Biochemist: How does an antibody grip a surface where acidic side chains sit right beside exposed hydrophobic ones? That is the problem at this site on Rpo11, a DNA-directed RNA polymerase subunit from Methanomicrobiales.

The target is: MIVKVLALEKDKVRLIIQGEGHTFMNALVEEILSDPDVDVARYTIEFQFSDPELLVTTKNKKNPLPIIRKACKRITGHCDEILKGIKKTKA

The starting antibody Fv is: VH: QVQLVQSGAEVKKPGSSVKVSCKASGGSFRQSIISWVRQAPGQGLEYLGYILAEYGTTNYNEKFKGRVTITADKSTSTAYMELSSLRSEDTAVYYCARGYYIQYDPRGSMRVWGQGTMVTVSS VL: DVVMTQSPLSLPVTLGQPASISCRSSQSLLNIYGLQLLNWFQQRPGQSPRRLIYKASFRSSGVPDRFSGSGSGTDFTLKISRVEAEDVGVYYCMQSFQLPYTFGQGTKLEIK

The predicted pose of the binder on its target:
Amino acid sequence: MIVKVLALEKDKVRLIIQGEGHTFMNALVEEILSDPDVDVARYTIEFQFSDPELLVTTKNKKNPLPIIRKACKRITGHCDEILKGIKKTKA
Amino acid sequence: QVQLVQSGAEVKKPGSSVKVSCKASGGSFRQSIISWVRQAPGQGLEYLGYILAEYGTTNYNEKFKGRVTITADKSTSTAYMELSSLRSEDTAVYYCARGYYIQYDPRGSMRVWGQGTMVTVSS
Amino acid sequence: DVVMTQSPLSLPVTLGQPASISCRSSQSLLNIYGLQLLNWFQQRPGQSPRRLIYKASFRSSGVPDRFSGSGSGTDFTLKISRVEAEDVGVYYCMQSFQLPYTFGQGTKLEIK
């Protein structure tokens, strides 16, 4: 995963997230939207296989980066648990 | 905290209408999809319809088309569901549920639910 | 309409043991972007439903990690690795692939 910063302000961030697709990006946006301080969270993949662009804005000038970091950690934990389940079922 | 708070219980006569409110606090009301689901006593869950809070676009379950109207007021972060021509079989707990519009899954998935509003239809 | 069929409809479980609930849809819930549009809800006695799992396998914020979802296409499973007393209630699957949204019949989980 390679991340490029397109915009960074007190309450707004725009990122390109290279190497990810709909499965990860949709889950990421769901987790970001769970934070009560988020105003807008969305991603766009303009063409099939284009790199996703993530937009996050917040209310009350809250920093969006910790919100994104927390959401990423939640999803990483989900992936680890899925892998553990697959290993157990193959036995 | 992201919460949905619904209006109080109502007792209605057959043939009348009921309007249930659902006030959202916290989170993005702009990206909210507010869905309405009911549960008759001892029964399962039944989808009524939704509204896209930003655009006002609605969808209604055809079973209720013509009797259900869903609206939203962005200035108060409140959605409303009105059910007309009430019958005794409309006696149920009515829930609002909040999901989020996400472009490639634009229908939401009912992440947060209100406390429910009991609507009793009796003569 | 997409028909959602749960099994079992009643699930007595010994405290601390695993539980598994099956949900089958009458058509694939995989959209053209590769998303599995299947959700799981828990309704404890006297409470509103609570979303446990979305997109077949993603746990909602605040849901304990003993809950997991799996499956694809038409066959989906909710697992509880170790049932606790607070897990008593009715579990519903719901498809959000096609309107109208439709729910399974519910599975009542109880401690025996």

Structural biologist: All the structures and binding effects we discuss are computed predictions, not experimental findings. H: and L: mark the antibody's heavy and light chains, each numbered sequentially, and target residues have no prefix.

Biochemist: The first trial combines H:A53P, H:Q103E and L:F97L. Only H:Q103, in CDR-H3, reaches the target, grazing Y43 and T44. Does binding improve on the starting design?

Structural biologist: Yes, predicted binding improves, and all three are kept. H:E103 lies against R42 and forms a salt bridge, while L:R59 loses contact with H78. The new charge pair is a plausible cause, though its effect isn't isolated.

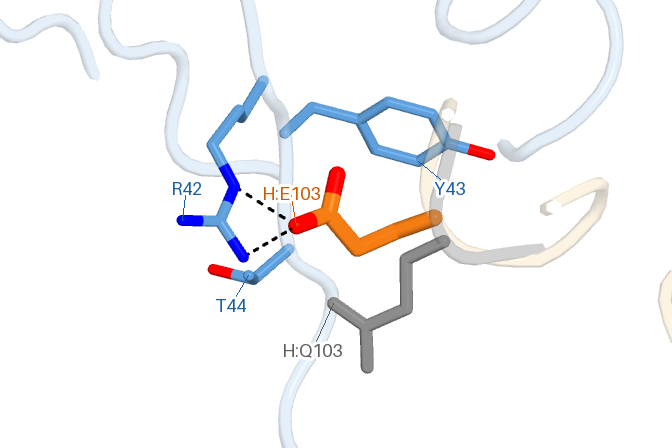
H:Q103E beside R42, Y43 and T44, with the old side chain gray, the new one orange and target residues blue. In every panel, a dashed line is a polar contact in that particular model; only those that persist from model to model count as bonds in the text.

Biochemist: H:I102 rests on V29, E30 and L33 of a target helix. Is the antibody a worse binder after H:I102V than the best design so far?

Structural biologist: Yes, it is predicted to bind worse. Valine retains only V29. Being one carbon smaller, it probably cannot span the patch, so isoleucine stays.

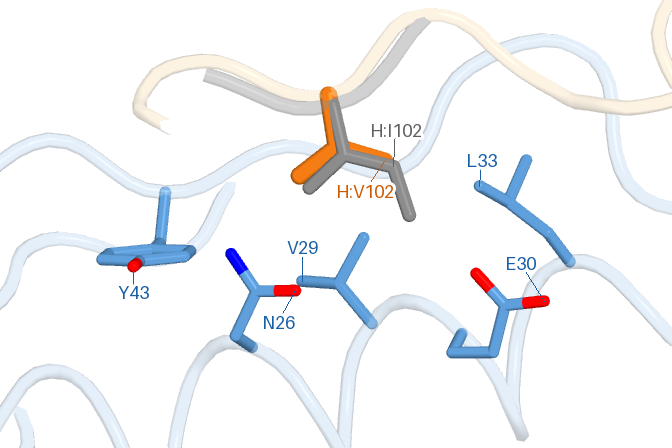
H:I102V with N26, V29, E30, L33 and Y43.

Biochemist: H:Y100 touches L33, and L:G34 brushes T23. H:Y104 contacts H22, Y43 and T44 and hydrogen-bonds to the I45 backbone. Do H:Y100F, H:Y104R and L:G34P together undermine binding?

Structural biologist: Yes, severely in the prediction, and they are dropped. No reliable binding pose emerges. Losing the well-connected H:Y104 ring may matter, but so may the missing H:Y100 hydroxyl or proline's constraint on CDR-L1.

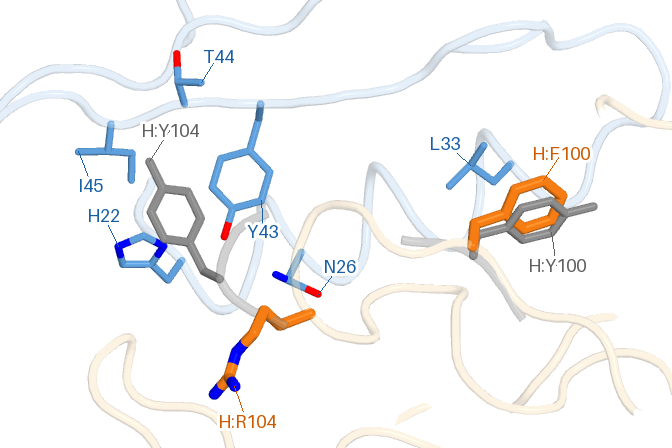
H:Y104R and H:Y100F laid onto the earlier pose, near H22, L33, Y43, T44 and I45.

Biochemist: In CDR-H1, H:R30 forms a salt bridge with D39. Would H:R30L be expected to raise or lower binding?

Structural biologist: Lower it, most likely by a lot, so it isn't kept. The complex can't be modelled with confidence, but leucine has no charge to offer D39, which suggests the salt bridge matters.

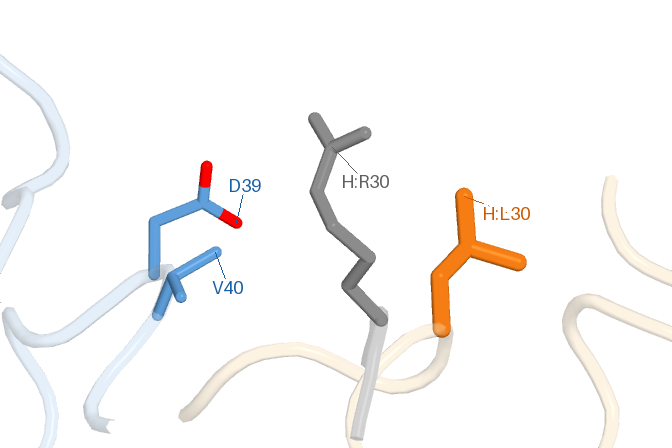
H:R30L laid onto the earlier pose, beside D39 and V40.

Biochemist: H:R30Y replaces that same partner of D39 with a polar aromatic. Is this a stronger binder than the best design so far?

Structural biologist: No, it is predicted to be far weaker, with no dependable pose. Tyrosine can donate a hydrogen bond but, like leucine, is neutral. The position seems to need arginine's charge and reach, and arginine stays.

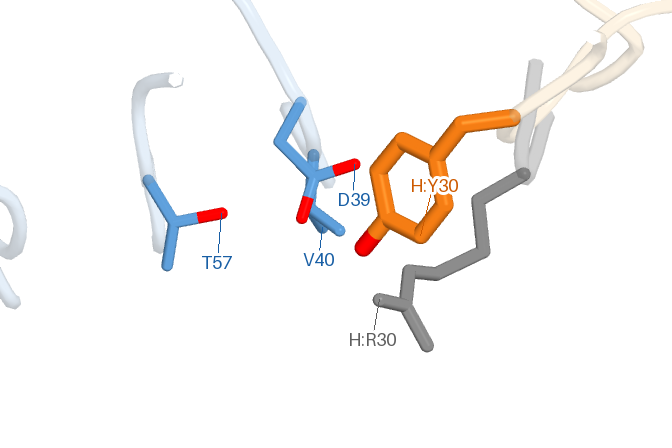
H:R30Y laid onto the earlier pose, beside D39, V40 and T57.

Biochemist: Nearby, H:G26 only skims P36 and K59. Does H:G26D improve binding?

Structural biologist: No, predicted binding declines sharply, and glycine stays. The pose is uncertain, and such faint contacts don't explain the loss. Perhaps the loop needs glycine's backbone freedom.

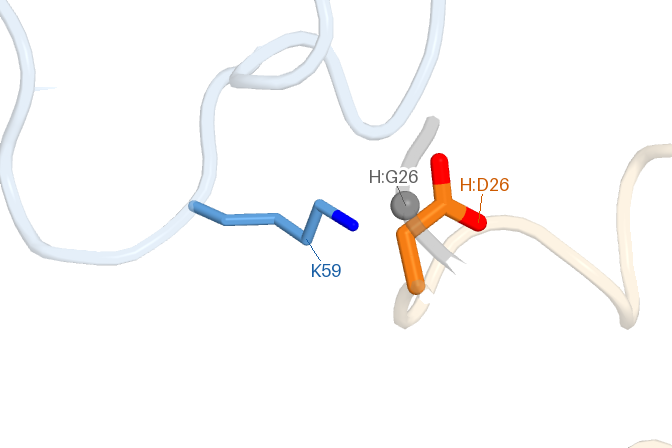
H:G26D laid onto the earlier pose, near K59.

Biochemist: Next come H:D105S, H:R107Y and L:S57F. H:D105 lightly touches N26, and the others have no stable contact. Is this a worse binder?

Structural biologist: No, it is predicted to bind better, and all three carry forward. H:S105 hydrogen-bonds to N26, L:F57 grazes I82, L:Y54 gains A27 and L:R59 regains H78. A small neutral hydroxyl may suit this acidic neighbourhood better than aspartate, but the credit belongs to the set.

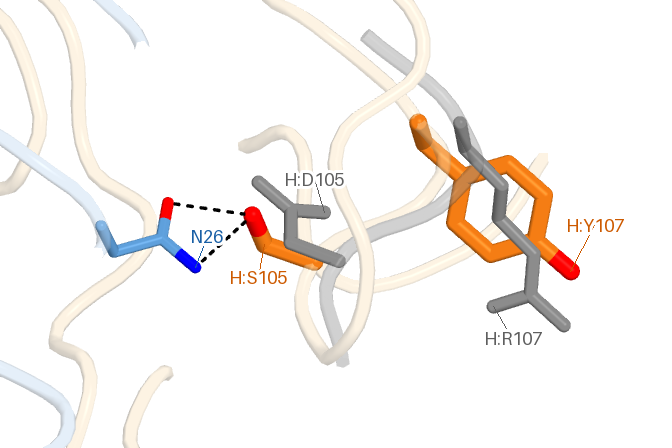
H:D105S and H:R107Y, with N26.

Biochemist: L:S96, in CDR-L3, has no lasting contact with the target. Does L:S96N undermine the best design so far?

Structural biologist: No, it builds on it in the prediction, and is kept. Asparagine makes no steady contact either, so the contacts don't explain the gain.

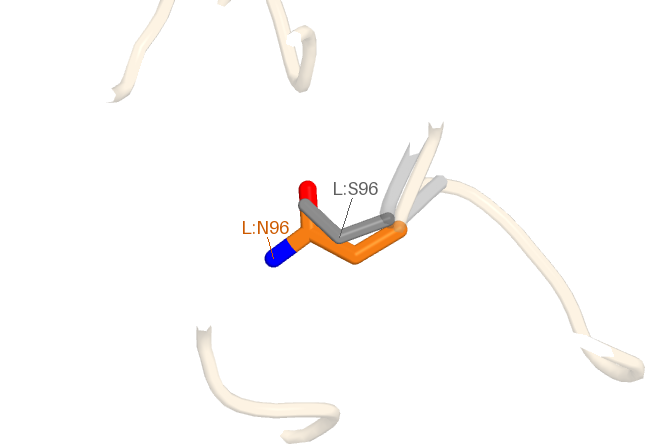
L:S96N, with no target residue close enough to draw.

Biochemist: L:Y101, in the same loop, also sits off the target. Would L:Y101L raise or lower binding?

Structural biologist: It is expected to raise it, giving a new best design so far. Leucine doesn't engage the target, but the heavy chain's contacts shift. H:S28 gains a backbone-to-backbone hydrogen bond with L33 and nestles against L33 and V38, while H:V2 leaves P36 and H:G27 loses its hydrogen bonds to P36 and K59. The effect looks indirect, perhaps through how the two variable domains fit together.

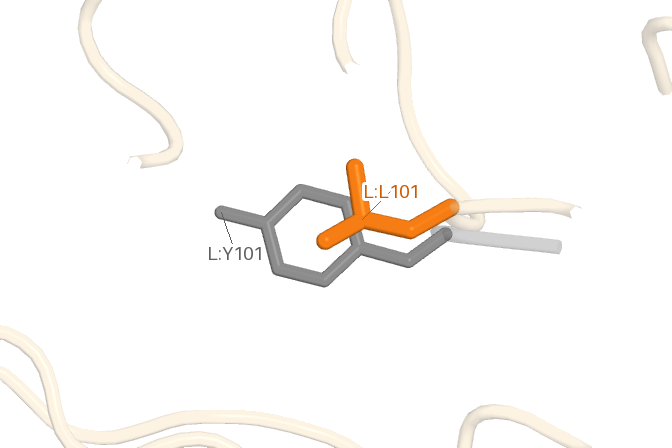
L:Y101L, with no target residue within drawing range.

Biochemist: H:Y104 still lies against H22, Y43 and T44 and bonds to the I45 backbone. Is the H:Y104L variant a stronger binder?

Structural biologist: No, it is modelled as weaker, and is set aside. Leucine holds only H22, and CDR-H1 slips back to its earlier contacts. Hydrophobicity alone apparently can't replace tyrosine's long ring and hydrogen bond.

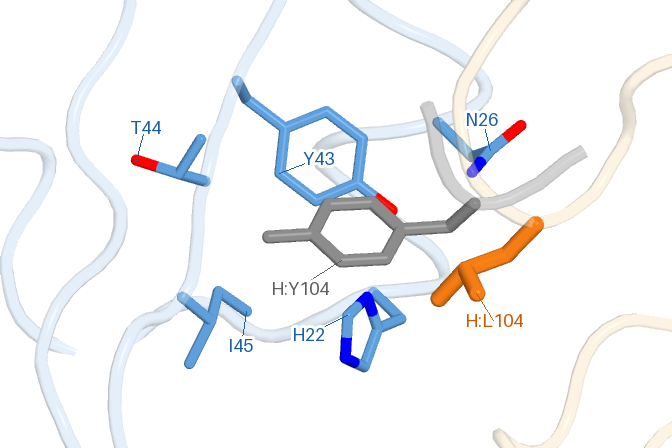
H:Y104L with H22, N26, Y43, T44 and I45.

Biochemist: H:I102 now touches N26 and Y43 as well as V29, E30 and L33. Does H:I102V improve binding in this background?

Structural biologist: No, computed binding declines, so isoleucine remains. Valine again reaches only V29, and H:S28 loses its hold on L33 and V38. The repeat supports the idea that this patch needs the extra bulk.

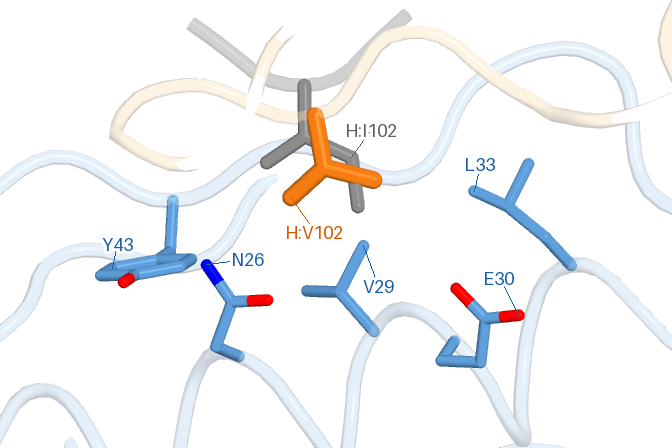
H:I102V among N26, V29, E30, L33 and Y43.

Biochemist: H:G27 makes glancing contact with L33 through P36, V38 and K59. Is the antibody a worse binder after H:G27Y?

Structural biologist: Yes, it is predicted to bind worse, and glycine is retained. Tyrosine settles on P36, H:R30 gains V40 and H:Y100 gains E30, but H:S28 lets go of L33 and V38. The ring probably makes room for itself by displacing the loop.

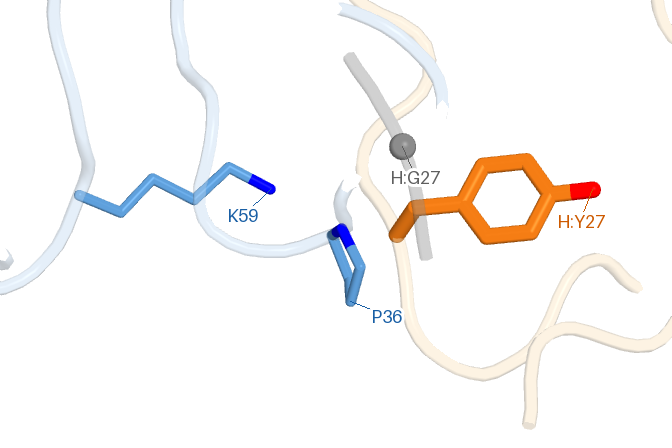
H:G27Y near P36 and K59, with the old binder laid onto the new pose.

Biochemist: H:Y100 covers L33 and S34, and L:Y33 touches H22. The framework residue L:Y54 rests on A27 and E30 and hydrogen-bonds to E31. Do H:Y100L, L:Y33T and L:Y54F undermine binding?

Structural biologist: Yes, the predicted loss is large, and none is kept. H:L100 touches E30 and L33, L:T33 still meets H22, and L:F54 keeps its packing but cannot bond to E31. H:S28 also loses L33 and V38. The missing hydroxyl and the two smaller side chains could all contribute.

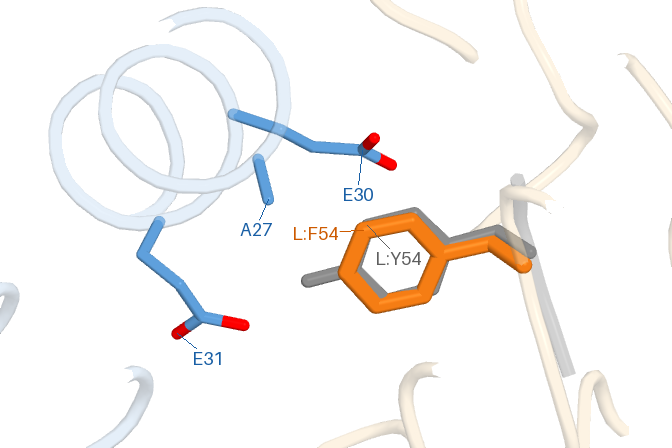
L:Y54F with A27, E30 and E31.

Biochemist: Now take H:Y104K, L:G34D and L:F58Y. H:Y104 spans H22 and Y43 through I45, L:G34 skims T23, and L:F58 lies on T23, A27 and I75. Would these raise or lower binding?

Structural biologist: They are expected to lower it greatly, and are discarded. There is no trustworthy pose to inspect. Lysine, like arginine and leucine, lacks the H:Y104 ring, but the added light-chain charge or hydroxyl could also be costly.

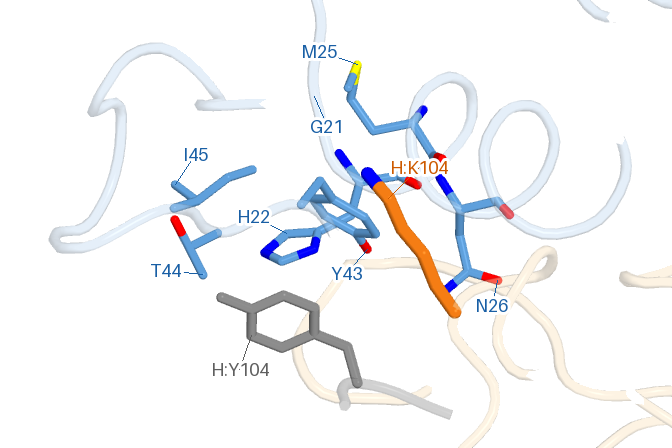
H:Y104K laid onto the earlier pose, near H22, Y43, T44 and I45.

Biochemist: H:Y101, in CDR-H3, only brushes L33. Is the H:Y101V variant stronger than the best design so far?

Structural biologist: No, it is predicted to be far weaker, so tyrosine stays. Valine has no stable target contact, and CDR-H1 returns to its earlier hydrogen bonds. So light a touch hardly explains the loss. The ring may instead brace the binding loops.

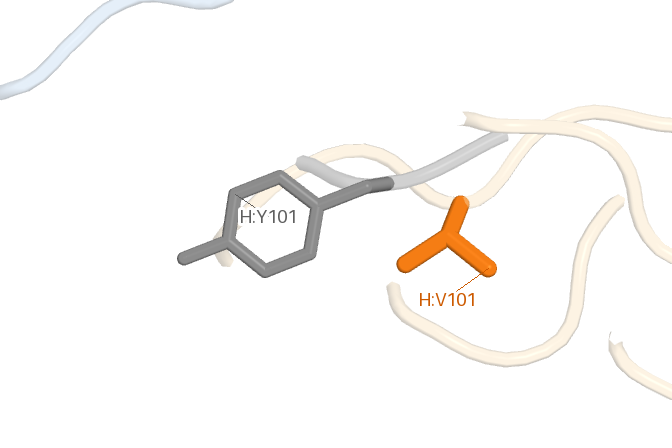
H:Y101V, with no target residue near enough to show.

Biochemist: What about H:Y55D, H:I102V and H:R111G? H:Y55 sits off the target and H:I102 fills its patch around V29. H:R111 forms salt bridges with E30 and E31 and hydrogen-bonds to S34. Does binding improve?

Structural biologist: No, predicted binding declines steeply, and the set is dropped. H:D55 and H:G111 make no steady contacts, H:V102 keeps only V29 and Y43, and CDR-H1 reverts again. Valine is already unfavourable alone, and removing arginine's salt bridges probably adds to the cost.

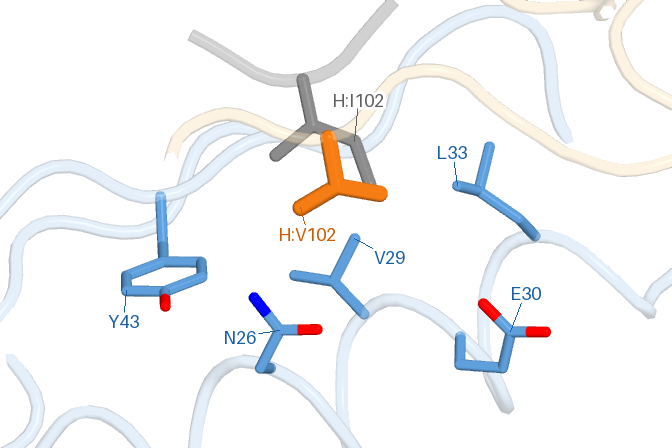
H:I102V beside N26, V29, E30, L33 and Y43.

Biochemist: Which design is best overall?

Structural biologist: The one from the L:Y101L trial, which also carries H:A53P, H:Q103E, H:D105S, H:R107Y, L:S57F, L:S96N and L:F97L. It is predicted to bind far better than the start, with a confidently modelled interface.

Its sequence is: VH: QVQLVQSGAEVKKPGSSVKVSCKASGGSFRQSIISWVRQAPGQGLEYLGYILPEYGTTNYNEKFKGRVTITADKSTSTAYMELSSLRSEDTAVYYCARGYYIEYSPYGSMRVWGQGTMVTVSS VL: DVVMTQSPLSLPVTLGQPASISCRSSQSLLNIYGLQLLNWFQQRPGQSPRRLIYKAFFRSSGVPDRFSGSGSGTDFTLKISRVEAEDVGVYYCMQNLQLPLTFGQGTKLEIK

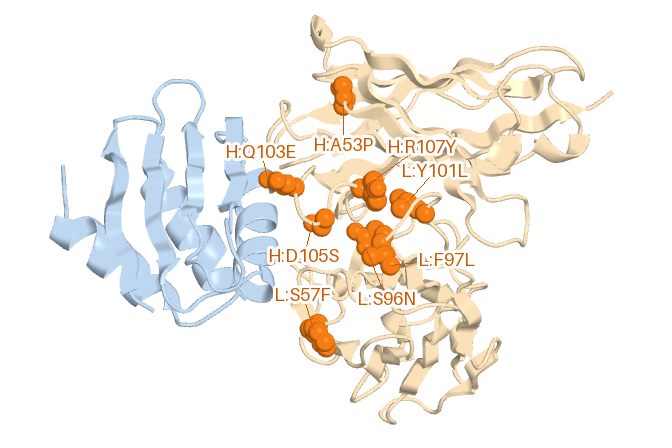
The whole final complex, with the target pale blue, the binder pale orange and side chains that differ from the start as orange spheres.

Biochemist: So what does this target want from a binder?

Structural biologist: The predictions favor a well-filled hydrophobic centre bordered by complementary charges. That means isoleucine at H:102 over V29 and L33, and tyrosine at H:104 reaching from H22 to the I45 backbone. The rings of H:Y100, L:Y54 and L:F58 cover more of the helical face.

Around these, the favored design pairs H:R30 with D39, H:R111 with E30 and E31, and L:R51 and L:K55 with E30. An acid at H:103 meets R42 and a small hydroxyl at H:105 meets N26, though each arrives with other mutations. Away from the target, the predictions prefer L:N96 and L:L101.

They argue against shortening H:I102, replacing the H:Y104 ring or neutralizing H:R30. They also favor leaving H:G26, H:G27 and H:Y101 alone, probably because a residue that hardly touches the target can still shape the loops that do.